# Minibinder variants against a DUF3052 protein

The target was a bacterial protein containing a DUF3052 domain.

Target sequence: MNSAHSPAATVERLGINKDQLILEVGFDTTDCDQALRDAITSKSGAPFLDATAQEVVDVVILWWREDDGDLVDELVDALTYLTEDGPIWLFTPKMGRSGYVEASDIQDAAPTAGMSVTTSFSVGADWSATRFVARHAGSNKKKSK

Starting binder, 63 residues: SIEDLLVELFNILIRVYQEAMREISESGENLSEKRREVREIFRQKIRILVYLIRREKERRAEQ

Backbone model:
Amino acid sequence: MNSAHSPAATVERLGINKDQLILEVGFDTTDCDQALRDAITSKSGAPFLDATAQEVVDVVILWWREDDGDLVDELVDALTYLTEDGPIWLFTPKMGRSGYVEASDIQDAAPTAGMSVTTSFSVGADWSATRFVARHAGSNKKKSK
Amino acid sequence: SIEDLLVELFNILIRVYQEAMREISESGENLSEKRREVREIFRQKIRILVYLIRREKERRAEQ
């Protein structure tokens, strides 16, 4: 079986490398993709940090549902943990799942949080992944077509 | 517009924050504690700018 949708293929698309420090926020065993989570930590070689960490991280992974609060506030908090040019990967439920987030809401939140969306793609059947970077980090426009 | 100006100020603040964090890393001492202190100071200022941006967006939407 050769599938571009495998957890390992997804980890490659996320750009996760060995020895990166990764902060994870919002993981829940009831709705999140544990297999993907395990593949990410297997690739990085270390467990995730959580929001109690006082460290600067290379990547933030944010599992976020429409009713988890304010997306802009979460993005701003995540940004303050990151190294220069590090990404936030936002995982949101797909259409038809509880907590589904409209793509327009994600796109609208980015500039308010001082960030740009650089890519997005499906992760398995249940999640969408959206990559955010600080606006000074790249040439991405506020909204991509 | 006022919104565009506020967003530009936010981007400047983020750049200053990241430069400060880089300088702390290069200093070689008390890195974790100093990073936490700088992060907290900037986090509060960043949240104020985000609040102002959102308020301006709401004001414009209402006419």
């Amino acid at each position: 079986m050769n599938s571009a949708h495998s957890p390992a293929a997804t980890v490659e698309r996320l750009g996760i490398n060995k020895d990166q420090l990764i902060l994870e926020v919002g993981f829940d065993t009831t709705d999140c993709d544990q297999a993907l989570r395990d593949a990410i930590t297997s690739k990085s070689g270390a467990p995730f940090l959580d929001a109690t960490a006082q460290e600067v991280v290379d990547v933030v992974i944010l599992w976020w549902r429409e009713d988890d609060g304010d997306l802009v506030d979460e993005l701003v908090d995540a940004l303050t943990y990151l190294t220069e040019d590090g990404p936030i990967w936002l995982f949101t439920p797909k259409m038809g799942r509880s907590g589904y987030v409209e793509a327009s809401d994600i796109q609208d939140a980015a500039p308010t949080a001082g960030m740009s969306v650089t890519t997005s793609f499906s992760v398995g059947a249940d999640w969408s992944a959206t990559r955010f970077v600080a606006r000074h980090a790249g040439s991405n426009k506020k909204k991509s077509k | 517009s006022i919104e565009d100006l506020l967003v530009e100020l936010f981007n400047i603040l983020i750049r200053v924050y990241q430069e400060a964090m880089r300088e702390i890393s290069e200093s070689g001492e008390n890195l974790s504690e100093k990073r936490r202190e700088v992060r907290e100071i900037f986090r509060q200022k960043i949240r104020i700018l985000v609040y102002l941006i959102r308020r301006e967006k709401e004001r414009r939407a209402e006419q």

The site spanned helical target residues around Val72–Tyr81 and Asp108–Ala113, with loops near Gln54, Glu84 and His136. All structures and outcomes were computed, and none was confirmed experimentally.

Each variant was built from and compared with the baseline, the best design so far. Mutated residues belong to the binder, and the residues they contact belong to the target.

## Asn11→Glu/Gln18→Phe

Both positions lay in the binder's first helix, and the starting design had no reliable placement on the target. Incorporating the pair was predicted to boost affinity, making this the baseline. Glu11 formed a salt bridge with Arg135, and Phe18 rested against Leu79, Thr83 and Glu84. A charge pair and a broad nonpolar ring may together have anchored the helix.

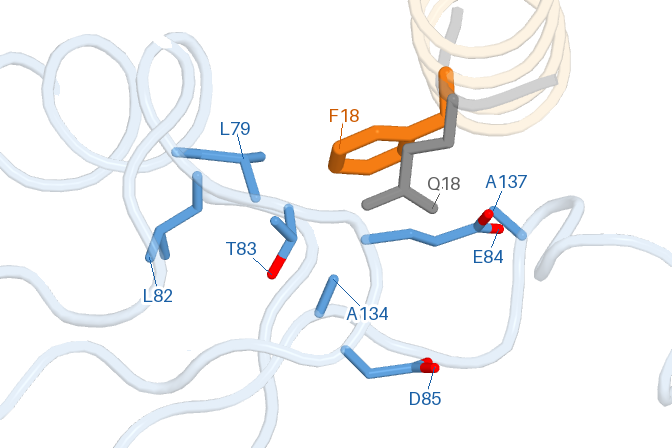
Gln18→Phe near target Leu79, Thr83 and Glu84, with the old side chain gray, the new one orange and target residues blue. Only one of the repeated predictions is pictured each time, with dashes for its possible hydrogen bonds; only those that persist from model to model count as bonds in the text.

## Arg15→Glu/Tyr17→Arg/Glu19→Asp

Arg15 had touched Ala137, Tyr17 had packed and hydrogen-bonded at Thr80, and Glu19 had no regular partner. For this variant, the modelled interface bound worse. Arg17 reached the Thr80 and Leu82 backbones, but Glu15 only grazed Lys142 and Lys143. Binder Phe18 left Leu79, and binder Arg35 and Arg39 lost backbone hydrogen bonds, suggesting poorer seating overall.

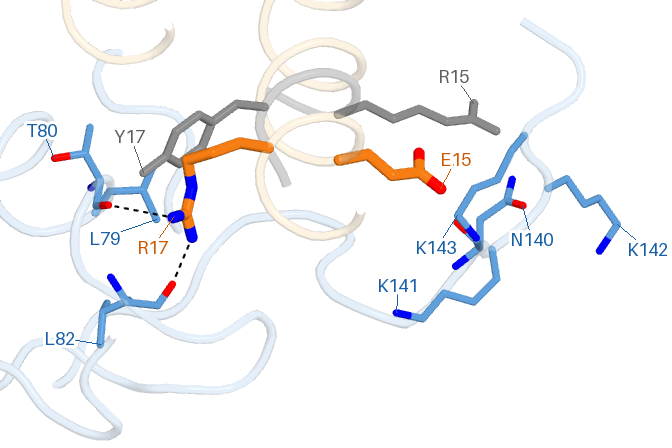
Tyr17→Arg and Arg15→Glu with target Thr80, Leu82, Lys142 and Lys143.

## Glu11→Gln/Arg15→Gly/Arg47→Gln

Glu11 had paired with Arg135, Arg15 had touched Ala137, and Arg47, in the second helix, had paired with Asp77. Predicted affinity improved, and this became the baseline. Both salt bridges disappeared, but Gln11 lay against Arg135 and His136 and formed a backbone-to-backbone hydrogen bond with Ala137. Binder Ile14 gained Gly114, and binder Val50 gained Val72. Removing the side chain at 15 may have let the target loop approach.

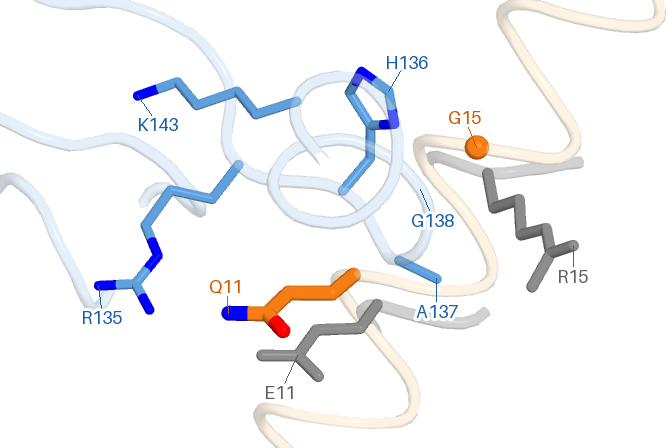
Glu11→Gln and Arg15→Gly beside target Arg135, His136 and Ala137.

## Gln11→Glu/Tyr17→Phe/Arg36→Ala

Gln11 had held the Arg135–Ala137 loop, Tyr17 had bonded to the Thr80 backbone, and Arg36 had bonded to target Gln54. The model suggested far lower affinity than before. No reliable pose remained to explain why, though losing the Tyr17 hydroxyl and Arg36 together may have removed support this baseline needed.

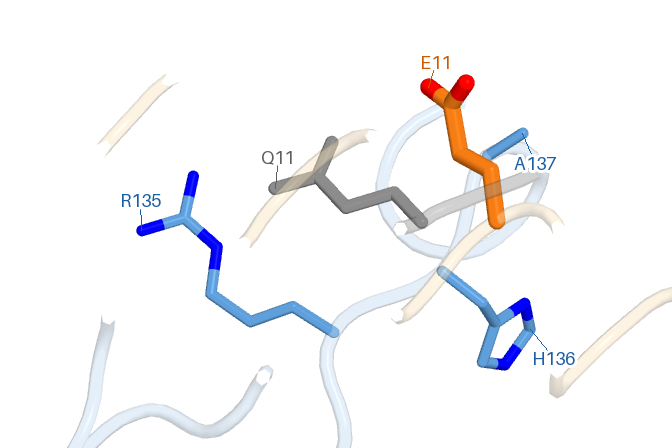
Gln11→Glu, with the variant laid onto the baseline's pose, beside target Arg135, His136 and Ala137.

## Arg35→Lys/Ile46→Thr/Val50→Arg

In the second helix, Arg35 had bonded to the target's Gln54 backbone, Ile46 had covered Val76, and Val50 had met Val72. With these mutations, predicted binding was poorer. Arg50 gained a salt bridge with Asp73, but Lys35 had no steady partner, Thr46 hardly reached Val76, and binder Arg54 left Val72. The new charge pair apparently could not offset these losses.

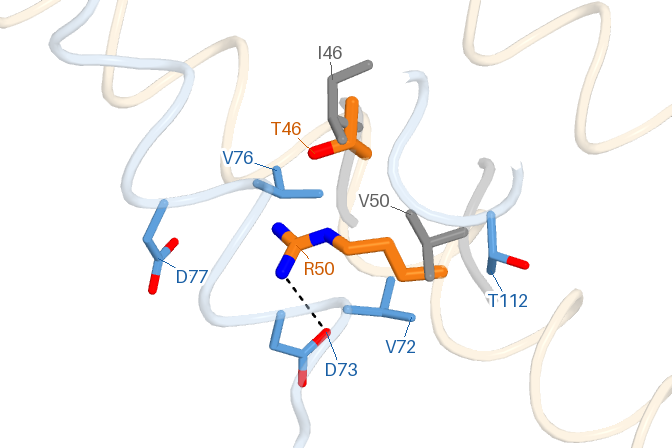
Val50→Arg and Ile46→Thr with target Val72, Asp73 and Val76.

## Tyr17→Glu/Arg35→Ile/Arg54→Lys

Tyr17 had engaged Thr80, Arg35 the target's Gln54 backbone, and binder Arg54 both Asp70 and Asp73. Incorporating these mutations was predicted to reduce affinity sharply. Lys54 kept both salt bridges, but Glu17 only brushed Thr80, and Ile35 traded a hydrogen bond for contact with Val56. The losses at 17 and 35 offered the more visible explanation.

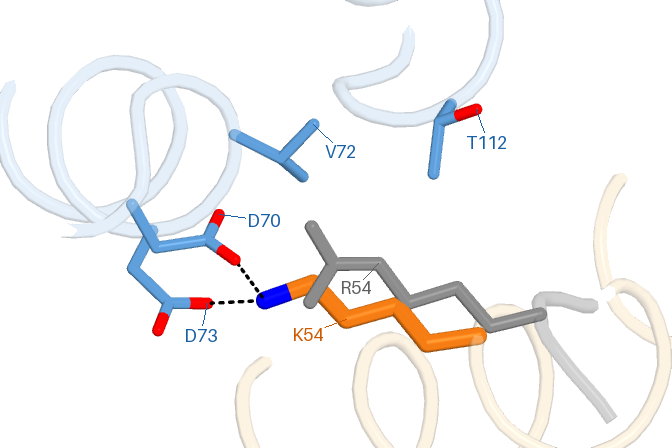
Arg54→Lys near target Asp70, Val72 and Asp73.

## Arg39→Val/Arg43→Gln/Ile53→Leu

Arg39 had bonded to the Glu55 and Thr80 backbones, Arg43 had paired with Asp77, and Ile53 had skimmed Thr112. For this variant, the computed interface bound worse. Leu53 sat more fully against Thr112, but Val39 only packed against Thr80, and Gln43 replaced the salt bridge with a neutral hydrogen bond. Losing the arginines' reach and charge probably outweighed the added packing.

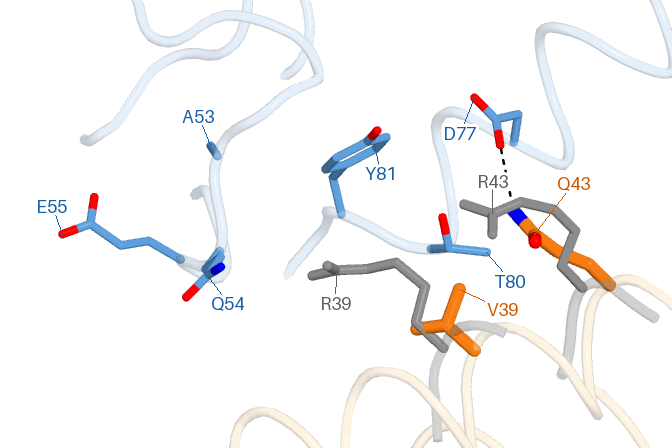
Arg39→Val and Arg43→Gln with target Glu55, Asp77, Thr80 and Tyr81.

## Phe10→Leu/Leu13→Val/Glu19→Arg

Phe10 had rested on Ala113 and Gly114, while Leu13 and Glu19 had no lasting partners. Predicted affinity rose, and this variant became the baseline. Leu10 kept only Gly114, Val13 and Arg19 stayed off the target, and binder Val50 shifted from Val72 to Thr112. The contacts did not clearly explain the gain.

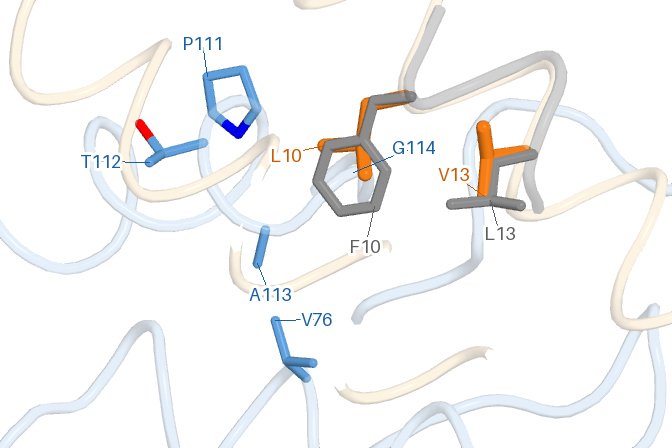
Phe10→Leu and Leu13→Val with target Thr112, Ala113 and Gly114.

## Leu10→Tyr/Phe18→Leu/Arg35→Ser

Leu10 had touched Gly114, and Arg35 the target's Gln54 backbone. Phe18 had nestled among Leu79, Thr83, Glu84, Ala134 and His136. The model put affinity far below the baseline's and gave no dependable pose. Leucine may have underfilled the ring's space, although the other mutations could also have contributed.

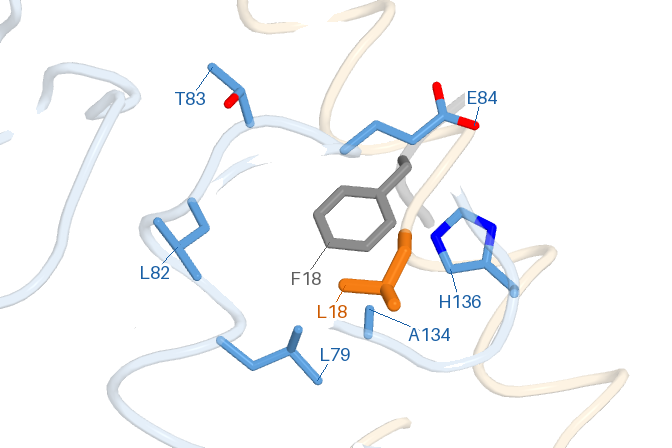
Phe18→Leu, with the variant laid onto the baseline's pose, among target Leu79, Thr83, Glu84 and His136.

## Phe18→Val/Ser32→Tyr/Arg54→Asn

Phe18 had occupied the Leu79–His136 patch, Ser32 had touched target Gln54, and binder Arg54 had bridged Asp70 and Asp73. With these mutations, binding was expected to be much poorer. The binder again lacked a reliable placement, plausibly because it lost both an aromatic anchor and a charged one.

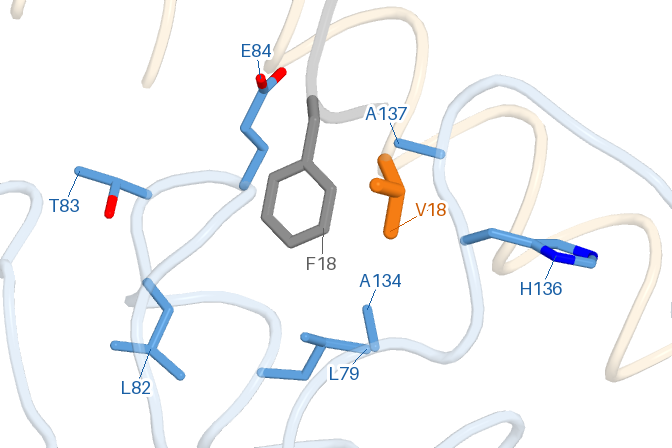
Phe18→Val with target Leu79, Thr83, Glu84 and Ala134.

## Gly15→Leu/Arg35→Lys/Ile46→Val

Gly15 had lightly touched His136, Arg35 had bonded to the target's Gln54 backbone, and Ile46 had covered Val76. Incorporating these mutations greatly reduced predicted affinity. Val46 kept its contact, but Lys35 lost the hydrogen bond, Leu15 only grazed its neighbors, and binder Ile14 left His136. Bulk at 15 may have held the target loop away.

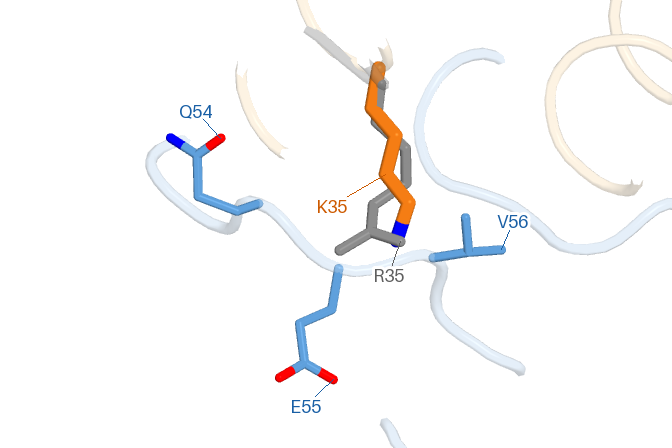
Arg35→Lys near target Gln54, Glu55 and Val56.

## Gln11→His/Arg43→Val/Ile53→Thr

Gln11 had lain against Arg135, Arg43 had paired with Asp77, and Ile53 had brushed Thr112. For this variant, the modelled interface bound less well. His11 engaged the Arg135–Ala137 loop, but Val43 kept only Thr80, and Thr53 had no steady contact. Losing the Asp77 charge pair was a likely contributor.

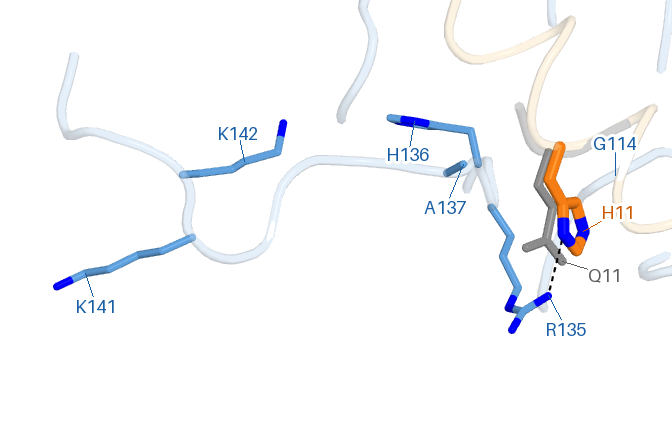
Gln11→His beside target Arg135, His136 and Ala137.

## Gly15→Glu/Ser32→Asn/Ile53→Asn

Gly15 had skimmed His136, Ser32 had touched target Gln54, and Ile53 had grazed Thr112. Predicted affinity diminished against the baseline. Both asparagines kept those contacts, and Glu15 bonded to the Ala137 backbone. However, binder Ile14 and Phe18 left His136, and binder Arg35 lost its hydrogen bond. A side chain at 15 again seemed to disturb nearby packing.

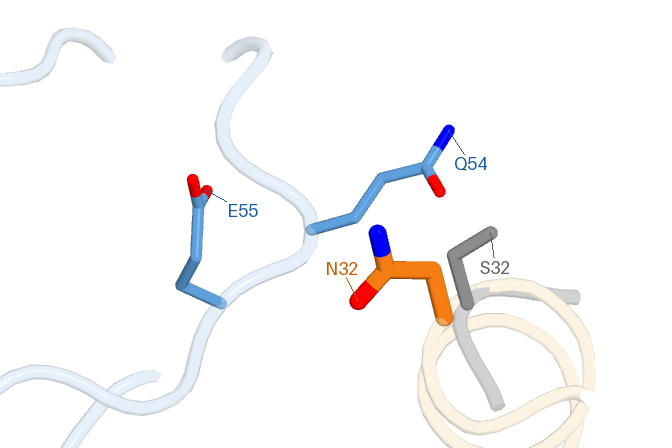
Ser32→Asn beside target Gln54 and Glu55.

## Arg43→Lys/Gln47→Leu/Val50→Ala

Arg43 had engaged Asp77 and Thr80, Gln47 had hardly reached Val76 and Asp77, and Val50 had rested on Thr112. The model suggested higher affinity than before, making this the baseline. Lys43 preserved the salt bridge, Ala50 kept Thr112, and Leu47 settled against Asp73 and Val76. Added nonpolar packing with the charge pair intact probably helped, though no mutation was tested alone.

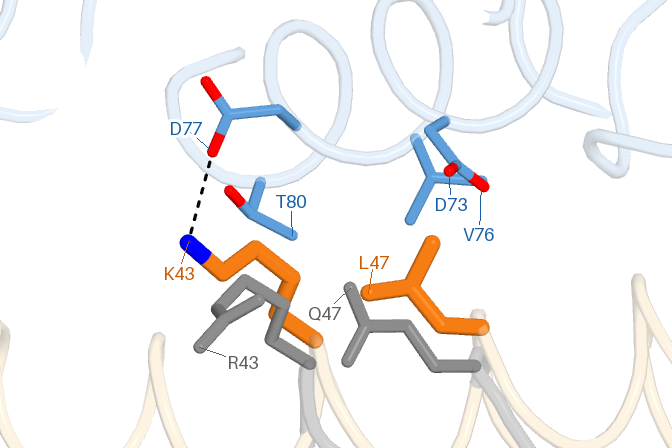
Arg43→Lys and Gln47→Leu along target Asp73, Val76, Asp77 and Thr80.

## Gln11→Glu/Tyr17→Phe/Arg36→Ala, on a later baseline

Gln11 had held the Arg135–Ala137 loop and Tyr17 had bonded to Thr80, while Arg36 now had no steady partner. With these mutations, predicted binding was comparable, and the baseline stayed. Glu11 added a salt bridge with Arg135, Phe17 kept its packing without the hydrogen bond, and Ala36 touched target Gln54. The same mutations had earlier abolished a reliable pose, so the intervening changes apparently made these side chains less critical.

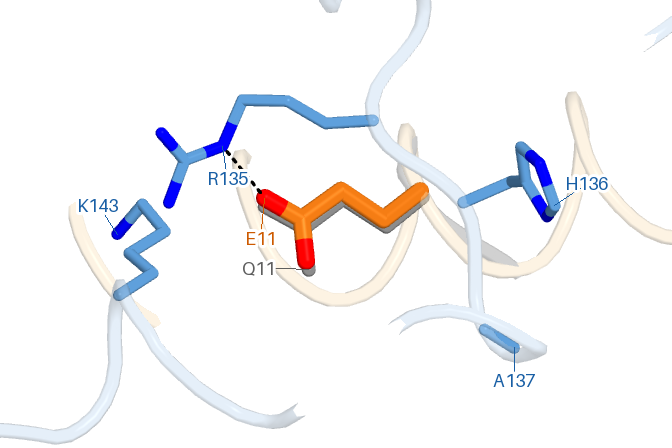
Gln11→Glu with target Arg135, His136 and Ala137.

## Lys43→Ala/Ala50→Asn/Arg54→Leu

Lys43 had paired with Asp77, Ala50 had touched Thr112, and binder Arg54 had paired with Asp70. Incorporating these mutations was predicted to cut affinity steeply. Asn50 bonded to the Thr112 backbone and Leu54 packed against that residue, but both salt bridges vanished. The acidic target surface probably needed those positive partners.

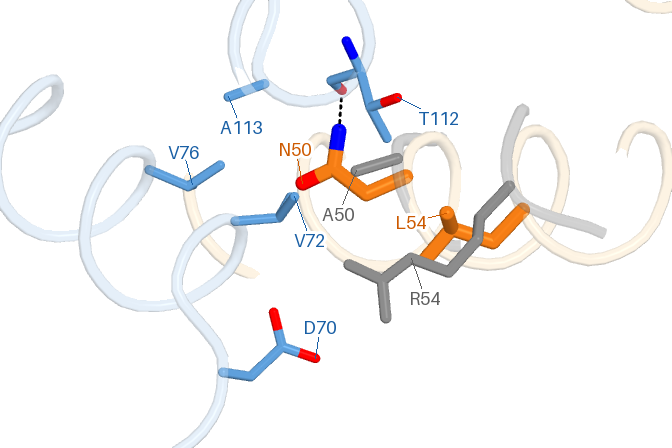
Ala50→Asn and Arg54→Leu with target Asp70, Val72 and Thr112.

## What the target wants from a binder

The best design was the baseline reached with Arg43→Lys/Gln47→Leu/Val50→Ala. Its predicted binding was far better than the start's, with a confidently modelled interface.

Final sequence: SIEDLLVELLQIVIGVYFRAMREISESGENLSEKRREVREIFKQKILILAYLIRREKERRAEQ

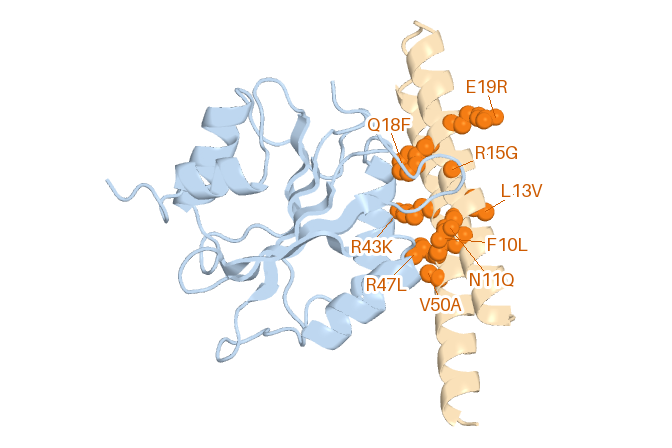
The final complex, with the target pale blue, the binder pale orange and side chains differing from the start as orange spheres.

Because mutations came in groups, these preferences were inferences. On the binder's first helix, the predictions favored Phe18 against the target's Leu79–His136 patch, supported by nonpolar Leu10 and Ile14, with Arg22 pairing with Glu84. Position 15 did best as glycine. Position 11 accepted Gln or Glu beside Arg135, and position 17 suited an aromatic ring on Thr80, with Phe tolerated only on the later baseline.

On the second helix, the predictions favored Lys or Arg at 43 for target Asp77, Arg54 for Asp70, and Arg35 and Arg39 reaching toward target Gln54 and Thr80. Nonpolar Ile46 and Leu47 covered target Val76, and small Ala50 fitted against Thr112.

The predictions argued against shrinking binder Phe18 or Ile46, restoring bulk at 15, replacing Arg35 or Arg54, removing the charge at 43, or placing larger polar residues at 50. A new hydrogen bond or salt bridge generally did not make up for disturbing these contacts.